Design review of a minibinder against a Bacillota molybdopterin oxidoreductase

The starting design is a 63-residue minibinder that lays its first helix and its C-terminal tail against a molybdopterin oxidoreductase from Bacillota, possibly a single domain of that protein. Nothing here is measured: all structures and outcomes are computed predictions.

Target sequence: MREITCIVCPQGCRLLVDGVEDNGIHPEIDPKSLKVSGNSCPRGDAYGRSEVVAPTRMVTATVEVEDSQVHRCPVKTSKPIPKAEMNEVVKALQKVKLHLPIKLHEVVVQNICDTGADVITTRSWQ

Starting design: MTLEDYQEELANLEVEYEGNPKKAKKTFEKLFKKFKGYSKKEKKLFLKDLKKGKKTYVFYPDQ

Target residues are labelled as such throughout, and all others are the binder's. On the first helix, Glu8 forms a salt bridge with target Lys76, and Val15 sits among target Arg72, Pro74 and Trp125. In the tail, Lys55 and Tyr57 pair backbone to backbone with target strand residues Thr62 and Thr60. Phe35, in a middle loop, rests on target Cys9 and Pro10. Each round mutates the template, meaning the best design so far.

Round 1 makes Glu8Asn and Lys36Leu. Next to the template, the variant is predicted to bind far worse, and it has no reliable pose. Glu8 lies against target Lys76 and Thr122, and a shorter, neutral asparagine cannot keep the salt bridge. That is a plausible cause, although changing Lys36 may also disturb its backbone hydrogen bond with target Pro10.

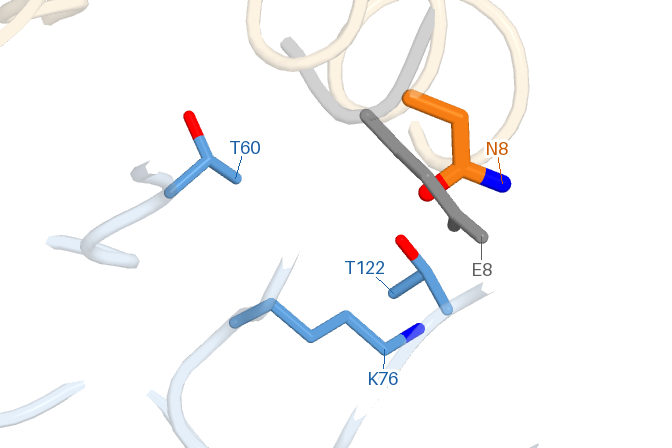
Glu8Asn overlaid on the template's pose near target Thr60, Lys76 and Thr122, with the old side chain gray, the new one orange and target residues blue. These views use one predicted model apiece and draw its polar contacts as dashes; some don't hold up in repeat predictions, and the text doesn't count them.

Round 2 sets Leu3His and Tyr60Val against the template, and predicted binding is about level. His3 keeps leucine's contact with target Ile7 and adds a backbone bond with target Val8. Val60 still touches target Arg57 but gives up target Ile7 and Met58, while Gln7 gains a bond to the latter's backbone. Gains and losses may cancel, and the template stays.

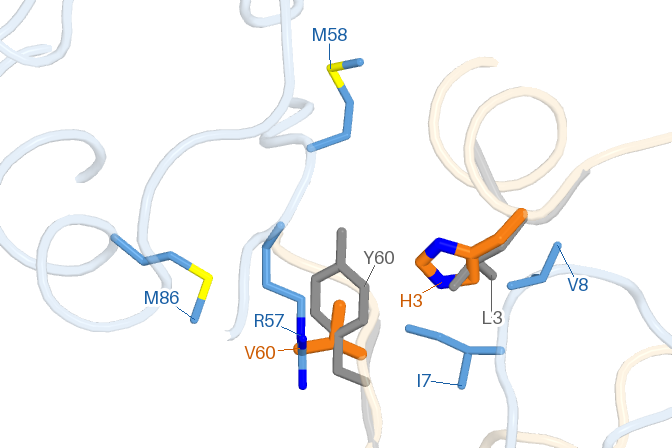
Leu3His and Tyr60Val with target Ile7, Val8, Arg57, Met58 and Met86.

Should Glu4Arg and Lys55Gln of round 3 be adopted, the target is expected to be held far more weakly. The variant finds no dependable placement. In the template, Glu4 leans on target Met58, while Lys55 bonds to target Thr62 and lies along target Arg72. Both mutations alter charge at the interface, and their effects cannot be separated.

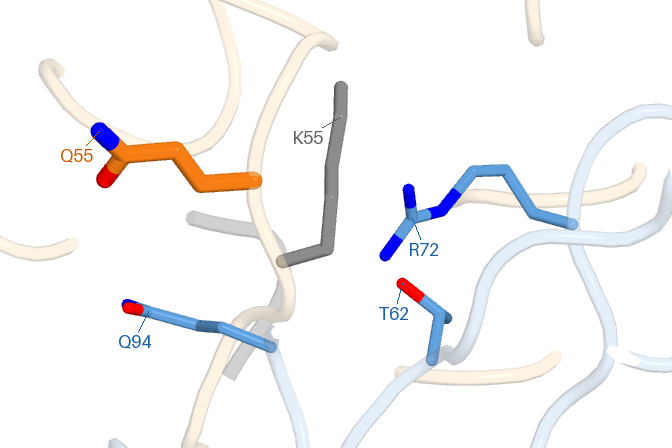
Lys55Gln with target Thr62, Arg72 and Gln94.

In round 4, Leu3Ala with Thr27Asp is roughly neutral for predicted binding and is not kept. Ala3 trades target Ile7 for packing and a backbone bond with target Val8, so a large side chain seems unnecessary here. Position 27, on the second helix, makes no lasting target contact in either form.

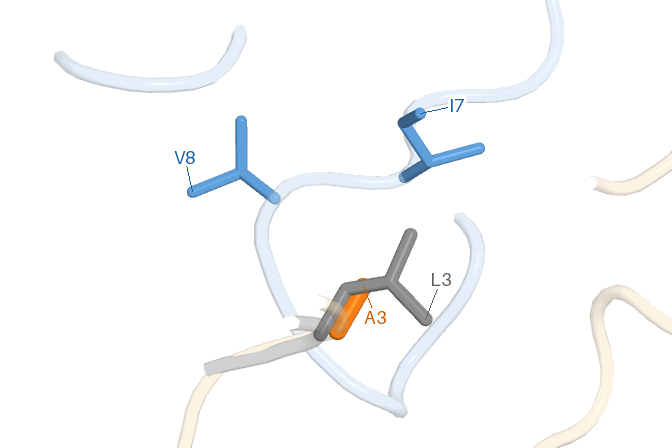
Leu3Ala with target Ile7 and Val8.

Round 5 changes the binder by Phe35Ser and Leu50Ile. What follows is a predicted enhancement of binding, and the variant becomes the template. Ser35 gives up the ring's packing against target Cys9 and Pro10, and Lys36 loses its backbone bond there. Position 50, on the third helix, has no steady contact before or after. Meanwhile Gln7 gains hydrogen bonds to target Met58 and Thr60, and Glu18 to target His71. Releasing the loop may let the first helix settle better, though neither mutation is tested alone.

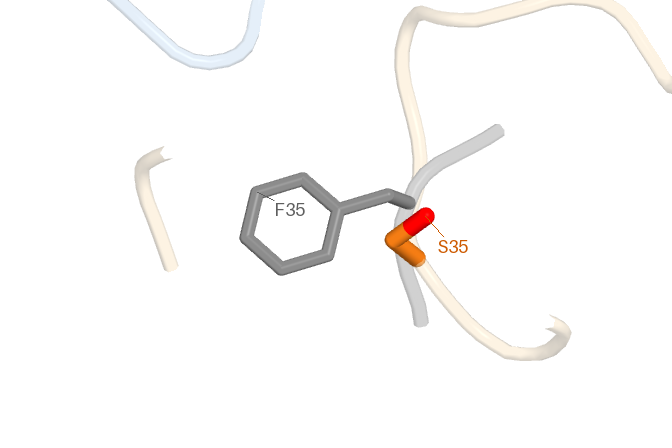
Phe35Ser, with the earlier binder overlaid on the new pose and no target residue near enough to draw.

Round 6 makes Glu4His and Ser35Phe. Compared with the new template, the variant binds far worse in the model. His4 touches target Met58 as glutamate does. Phe35 returns to target Cys9 and Pro10, the binder shifts, and Gln7 loses its new hydrogen bonds. This supports the idea that a ring at position 35 competes with the seating of the helix.

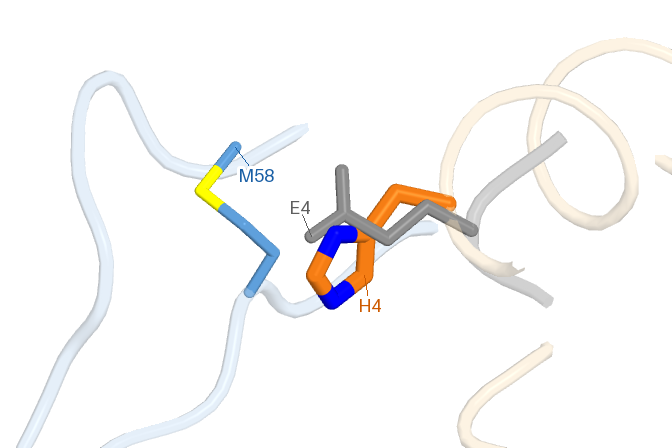
Glu4His with target Met58.

Round 7 weighs Lys54Met and Asp62Glu against the template, and the predicted advantage goes to the template by a wide margin. Lys54 ordinarily touches target Val90, and Asp62 forms a salt bridge with target Lys83. Glutamate keeps the charge with a longer reach, while methionine removes a charge. With no trustworthy pose for the variant, the cause remains open.

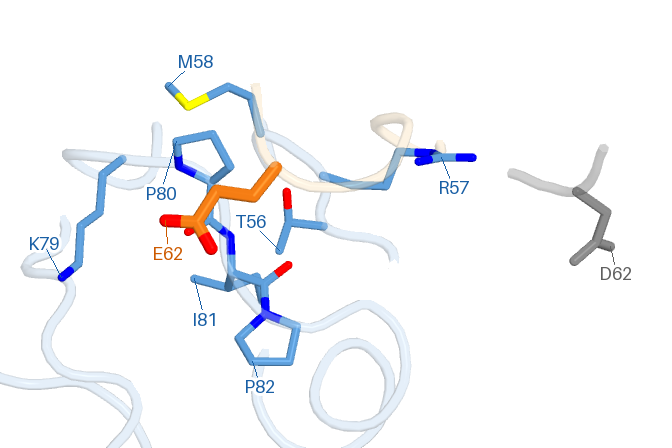
Asp62Glu overlaid on the template's pose near target Arg57, Met58, Lys79 and Pro80.

With Tyr38Phe and Thr56Glu, in round 8, the target is expected to be held much more weakly. Tyr38 touches target Thr5 and Gly12 and bonds to the backbone of target Cys9, whereas phenylalanine, lacking the hydroxyl, keeps none of this. Glu56 stays on target Val90 and adds a bond to target Gln94, but a charge may suit that nonpolar neighbor less well than threonine does.

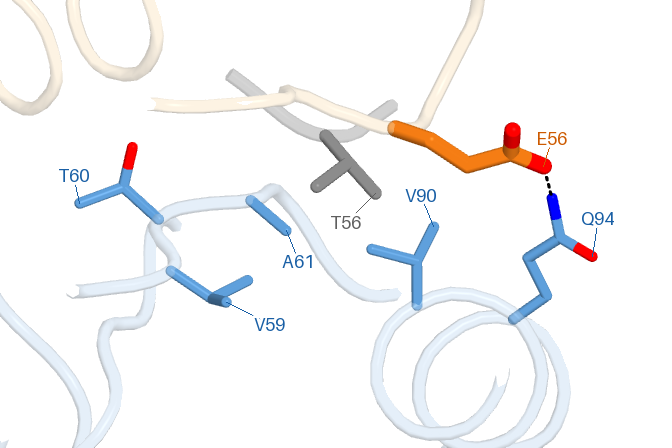
Thr56Glu with target Val59, Thr60, Ala61, Val90 and Gln94.

In round 9, Glu4His with Gly19Ile greatly helps predicted binding, and both mutations pass into the template. His4 keeps the contact with target Met58. Ile19 reaches target Trp125, where glycine offers nothing, and at the helix's other end Leu3 and Tyr6 gain target Cys9 and Pro10, respectively. Tyr38 loses its bond to target Cys9. Covering the tryptophan and replacing a flexible helical glycine are likely benefits, although histidine may contribute too.

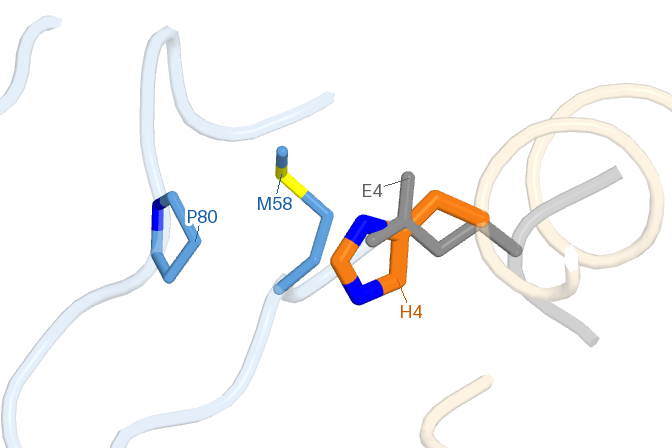
Glu4His with target Met58 and Pro80.

Round 10 brings Glu14Thr and Gln63His. The computed result is a severe impairment of binding. Glu14 hydrogen-bonds to target Thr62, and Gln63 ties the end of the tail to target Ile4, Thr5, Tyr47, Arg57 and Lys83. Neither replacement keeps a steady contact, and Tyr60 and Pro61 lose contacts too. Both sites may depend on the reach of a flexible polar side chain.

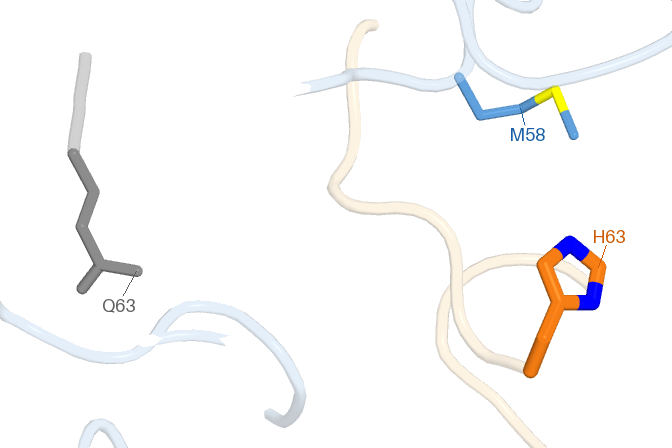
Gln63His near target Met58, with the template overlaid on the new pose.

Round 11 makes Gly37Val and Tyr57Thr. Beside the template, this variant is predicted to bind far worse. Val37 presses on target Ile7 and Pro10, where glycine only grazes the target loop, and Thr57 loses the backbone pairing with target Thr60. As with Phe35, added bulk in the middle loop may unseat other parts of the binder, though losing the tyrosine could be enough.

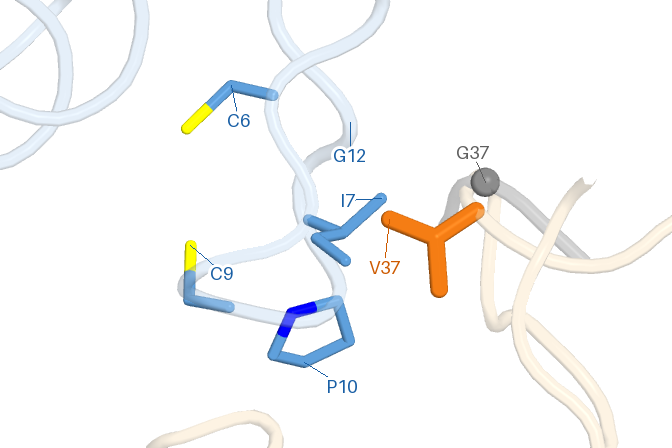
Gly37Val near target Ile7, Cys9 and Pro10, with the template overlaid on the new pose.

Round 12 compares Asn12Gly and Ile19Ala with the template, and modelled binding strongly favors the template. Gly12 loses asparagine's hydrogen bond to target Arg123, and Ala19 falls short of target Trp125. Both mutations strip contacts from the first helix, and glycine probably makes that helix less stable as well.

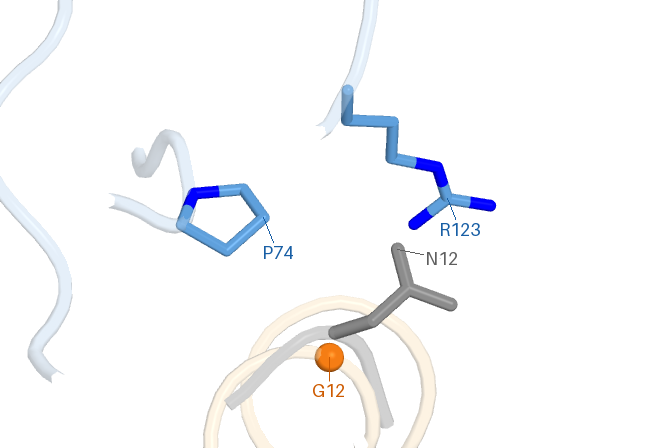
Asn12Gly with target Pro74 and Arg123.

If Glu14Ala and Tyr57Phe of round 13 are adopted, the predicted hold on the target is far weaker. Ala14 loses target Thr62 and bonds through its backbone to target Arg72. Phe57 pairs with target Thr62 in place of target Thr60, which suggests that the tail has slipped along the strand. A new salt bridge from Glu18 to target Arg72 evidently does not compensate.

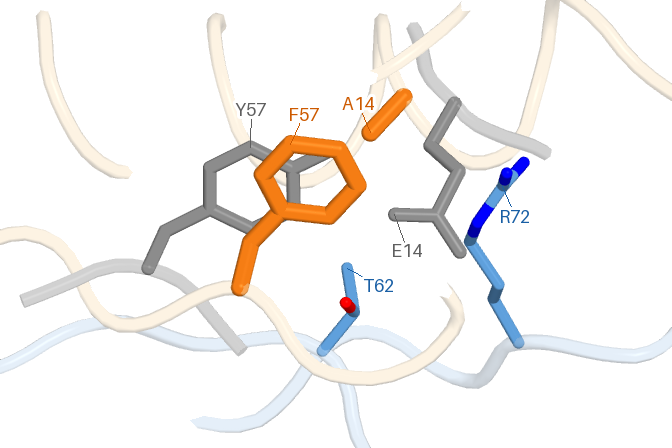
Glu14Ala and Tyr57Phe near target Thr62 and Arg72, with the template overlaid on the new pose.

In round 14, Leu3Met with Ile19Tyr leaves predicted binding about the same, so the template stands. Met3 keeps target Ile7 but not target Cys9. Tyr19 leaves target Trp125 to lie on target Val70 and bond to the backbone of target Gln69 and His71. Position 19 thus appears to offer a large side chain more than one useful seat.

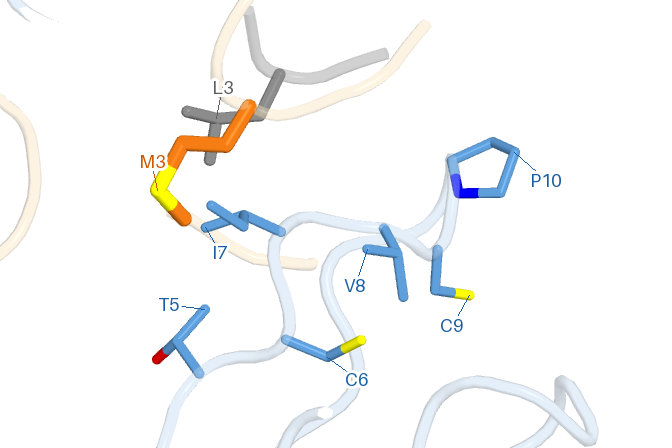
Leu3Met with the target stretch from Thr5 to Pro10.

Round 15 alters the binder by Ile19Met and Thr56Gly. An impairment of binding follows in the prediction. Met19 still covers target Trp125, but Gly56 only brushes target Val90, against which threonine packs, and Val58 and Tyr60 lose contacts with target Arg57. A looser tail seems the likelier cause, though methionine may share the cost.

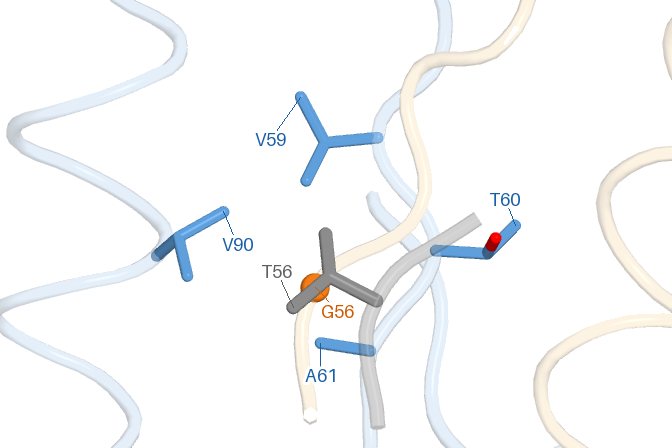
Thr56Gly with target Val59, Thr60, Ala61 and Val90.

Round 16 makes Met1Ser and Gln7Glu. Relative to the template, the variant is computed to bind far worse. Position 1 has little contact either way. Glu7 touches target Met58 but loses glutamine's hydrogen bonds to target Met58 and Thr60, and the binder shifts, taking Leu3 and His4 off their partners. Glutamate cannot donate a hydrogen bond to a backbone carbonyl as glutamine can, which may explain the loss.

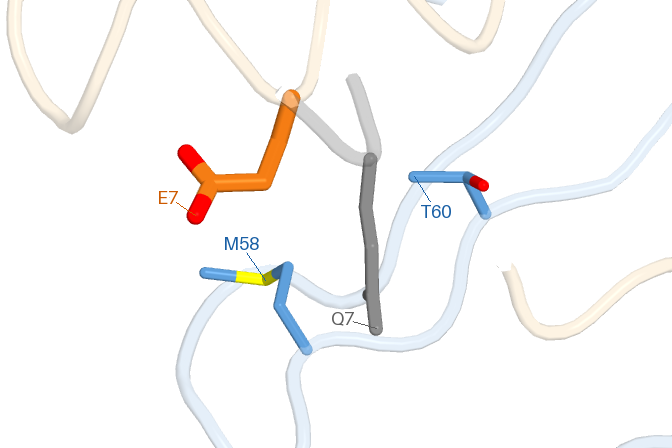
Gln7Glu near target Met58 and Thr60, with the template overlaid on the new pose.

Round 17 puts His4Tyr and Phe59Lys against the template, which has a large predicted advantage in binding. Tyr4 still meets target Met58, but Gln7 loses its bonds to target Met58 and Thr60, perhaps displaced by the larger ring. Lys59 gives up phenylalanine's faint contact with target Ile7 and Arg57, and the tail rearranges so that Thr56 pairs with target Thr62.

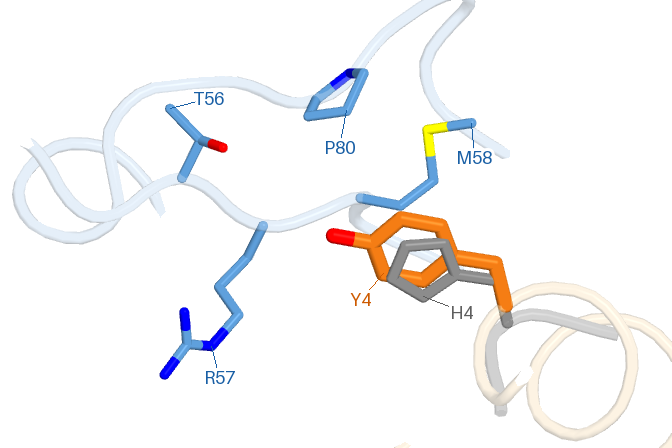
His4Tyr with target Thr56, Arg57, Met58 and Pro80.

Should the binder take on Tyr38Met and Phe59Trp, as in round 18, it is expected to hold the target far more weakly. Met38 loses tyrosine's packing against target Pro10, and Tyr6 leaves that proline too. Trp59 only skims target Ile7 despite its size, while neighboring Tyr60 changes partners. The lost cover on the proline may matter, but the contacts do not single out either mutation.

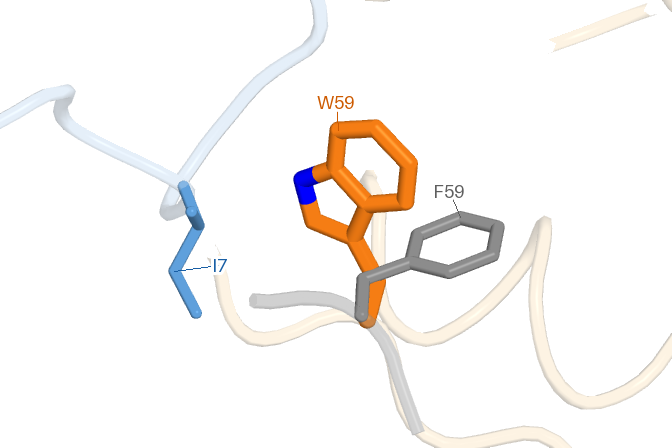
Phe59Trp with target Ile7.

In round 19, Gln7Met with Val15Ser badly hurts predicted binding, and no credible pose emerges. Methionine cannot reproduce glutamine's side-chain bond to the backbone of target Met58. Val15 nestles among target Thr62, Arg72, Cys73, Pro74 and Trp125, a patch that small, polar serine would probably fill poorly. Either loss could unseat the helix.

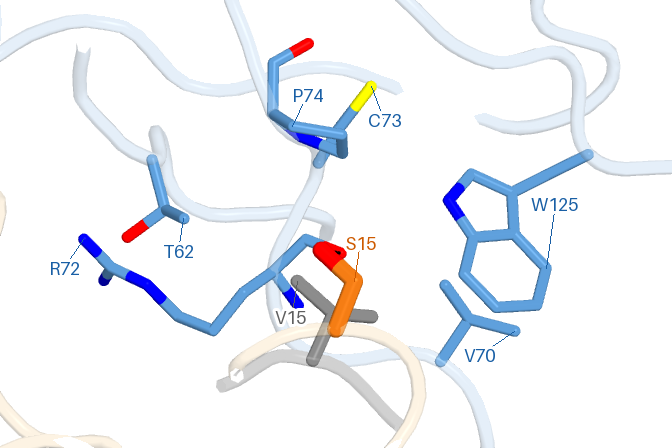
Val15Ser with target Thr62, Val70, Arg72, Cys73, Pro74 and Trp125.

The best design in the series is the round 9 variant, which carries Glu4His, Gly19Ile, Phe35Ser and Leu50Ile. It is predicted to bind far better than the start, and its interface is modelled with confidence.

Final design: MTLHDYQEELANLEVEYEINPKKAKKTFEKLFKKSKGYSKKEKKLFLKDIKKGKKTYVFYPDQ

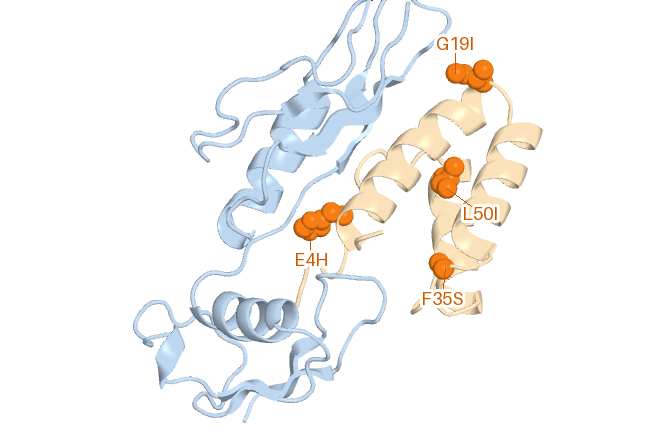
The final complex, with the target pale blue, the binder pale orange and side chains that differ from the start as orange spheres.

The predictions favor a binder that grips this target with both its first helix and its tail, although paired mutations make each single preference an inference. On the helix, they favor an amide at position 7 for the backbone of target Met58, an acid at 8 for target Lys76, and hydrogen-bonding side chains at 12 and 14 for target Arg123 and Thr62. The patch around target Trp125 suits a compact nonpolar residue at 15 and a larger one, such as isoleucine or tyrosine, at 19. Position 3 is tolerant.

In the tail, they favor Lys55 and Tyr57 paired with target Thr62 and Thr60, threonine at 56 against target Val90, and glutamine at 63 for the polar groups around target Thr5 and Tyr47. The middle loop fares best with small residues at 35 and 37 and tyrosine at 38. The predictions weigh against glycine at 12 or 56, and against new contacts that come at the price of unseating Gln7 or sliding the tail along the target strand.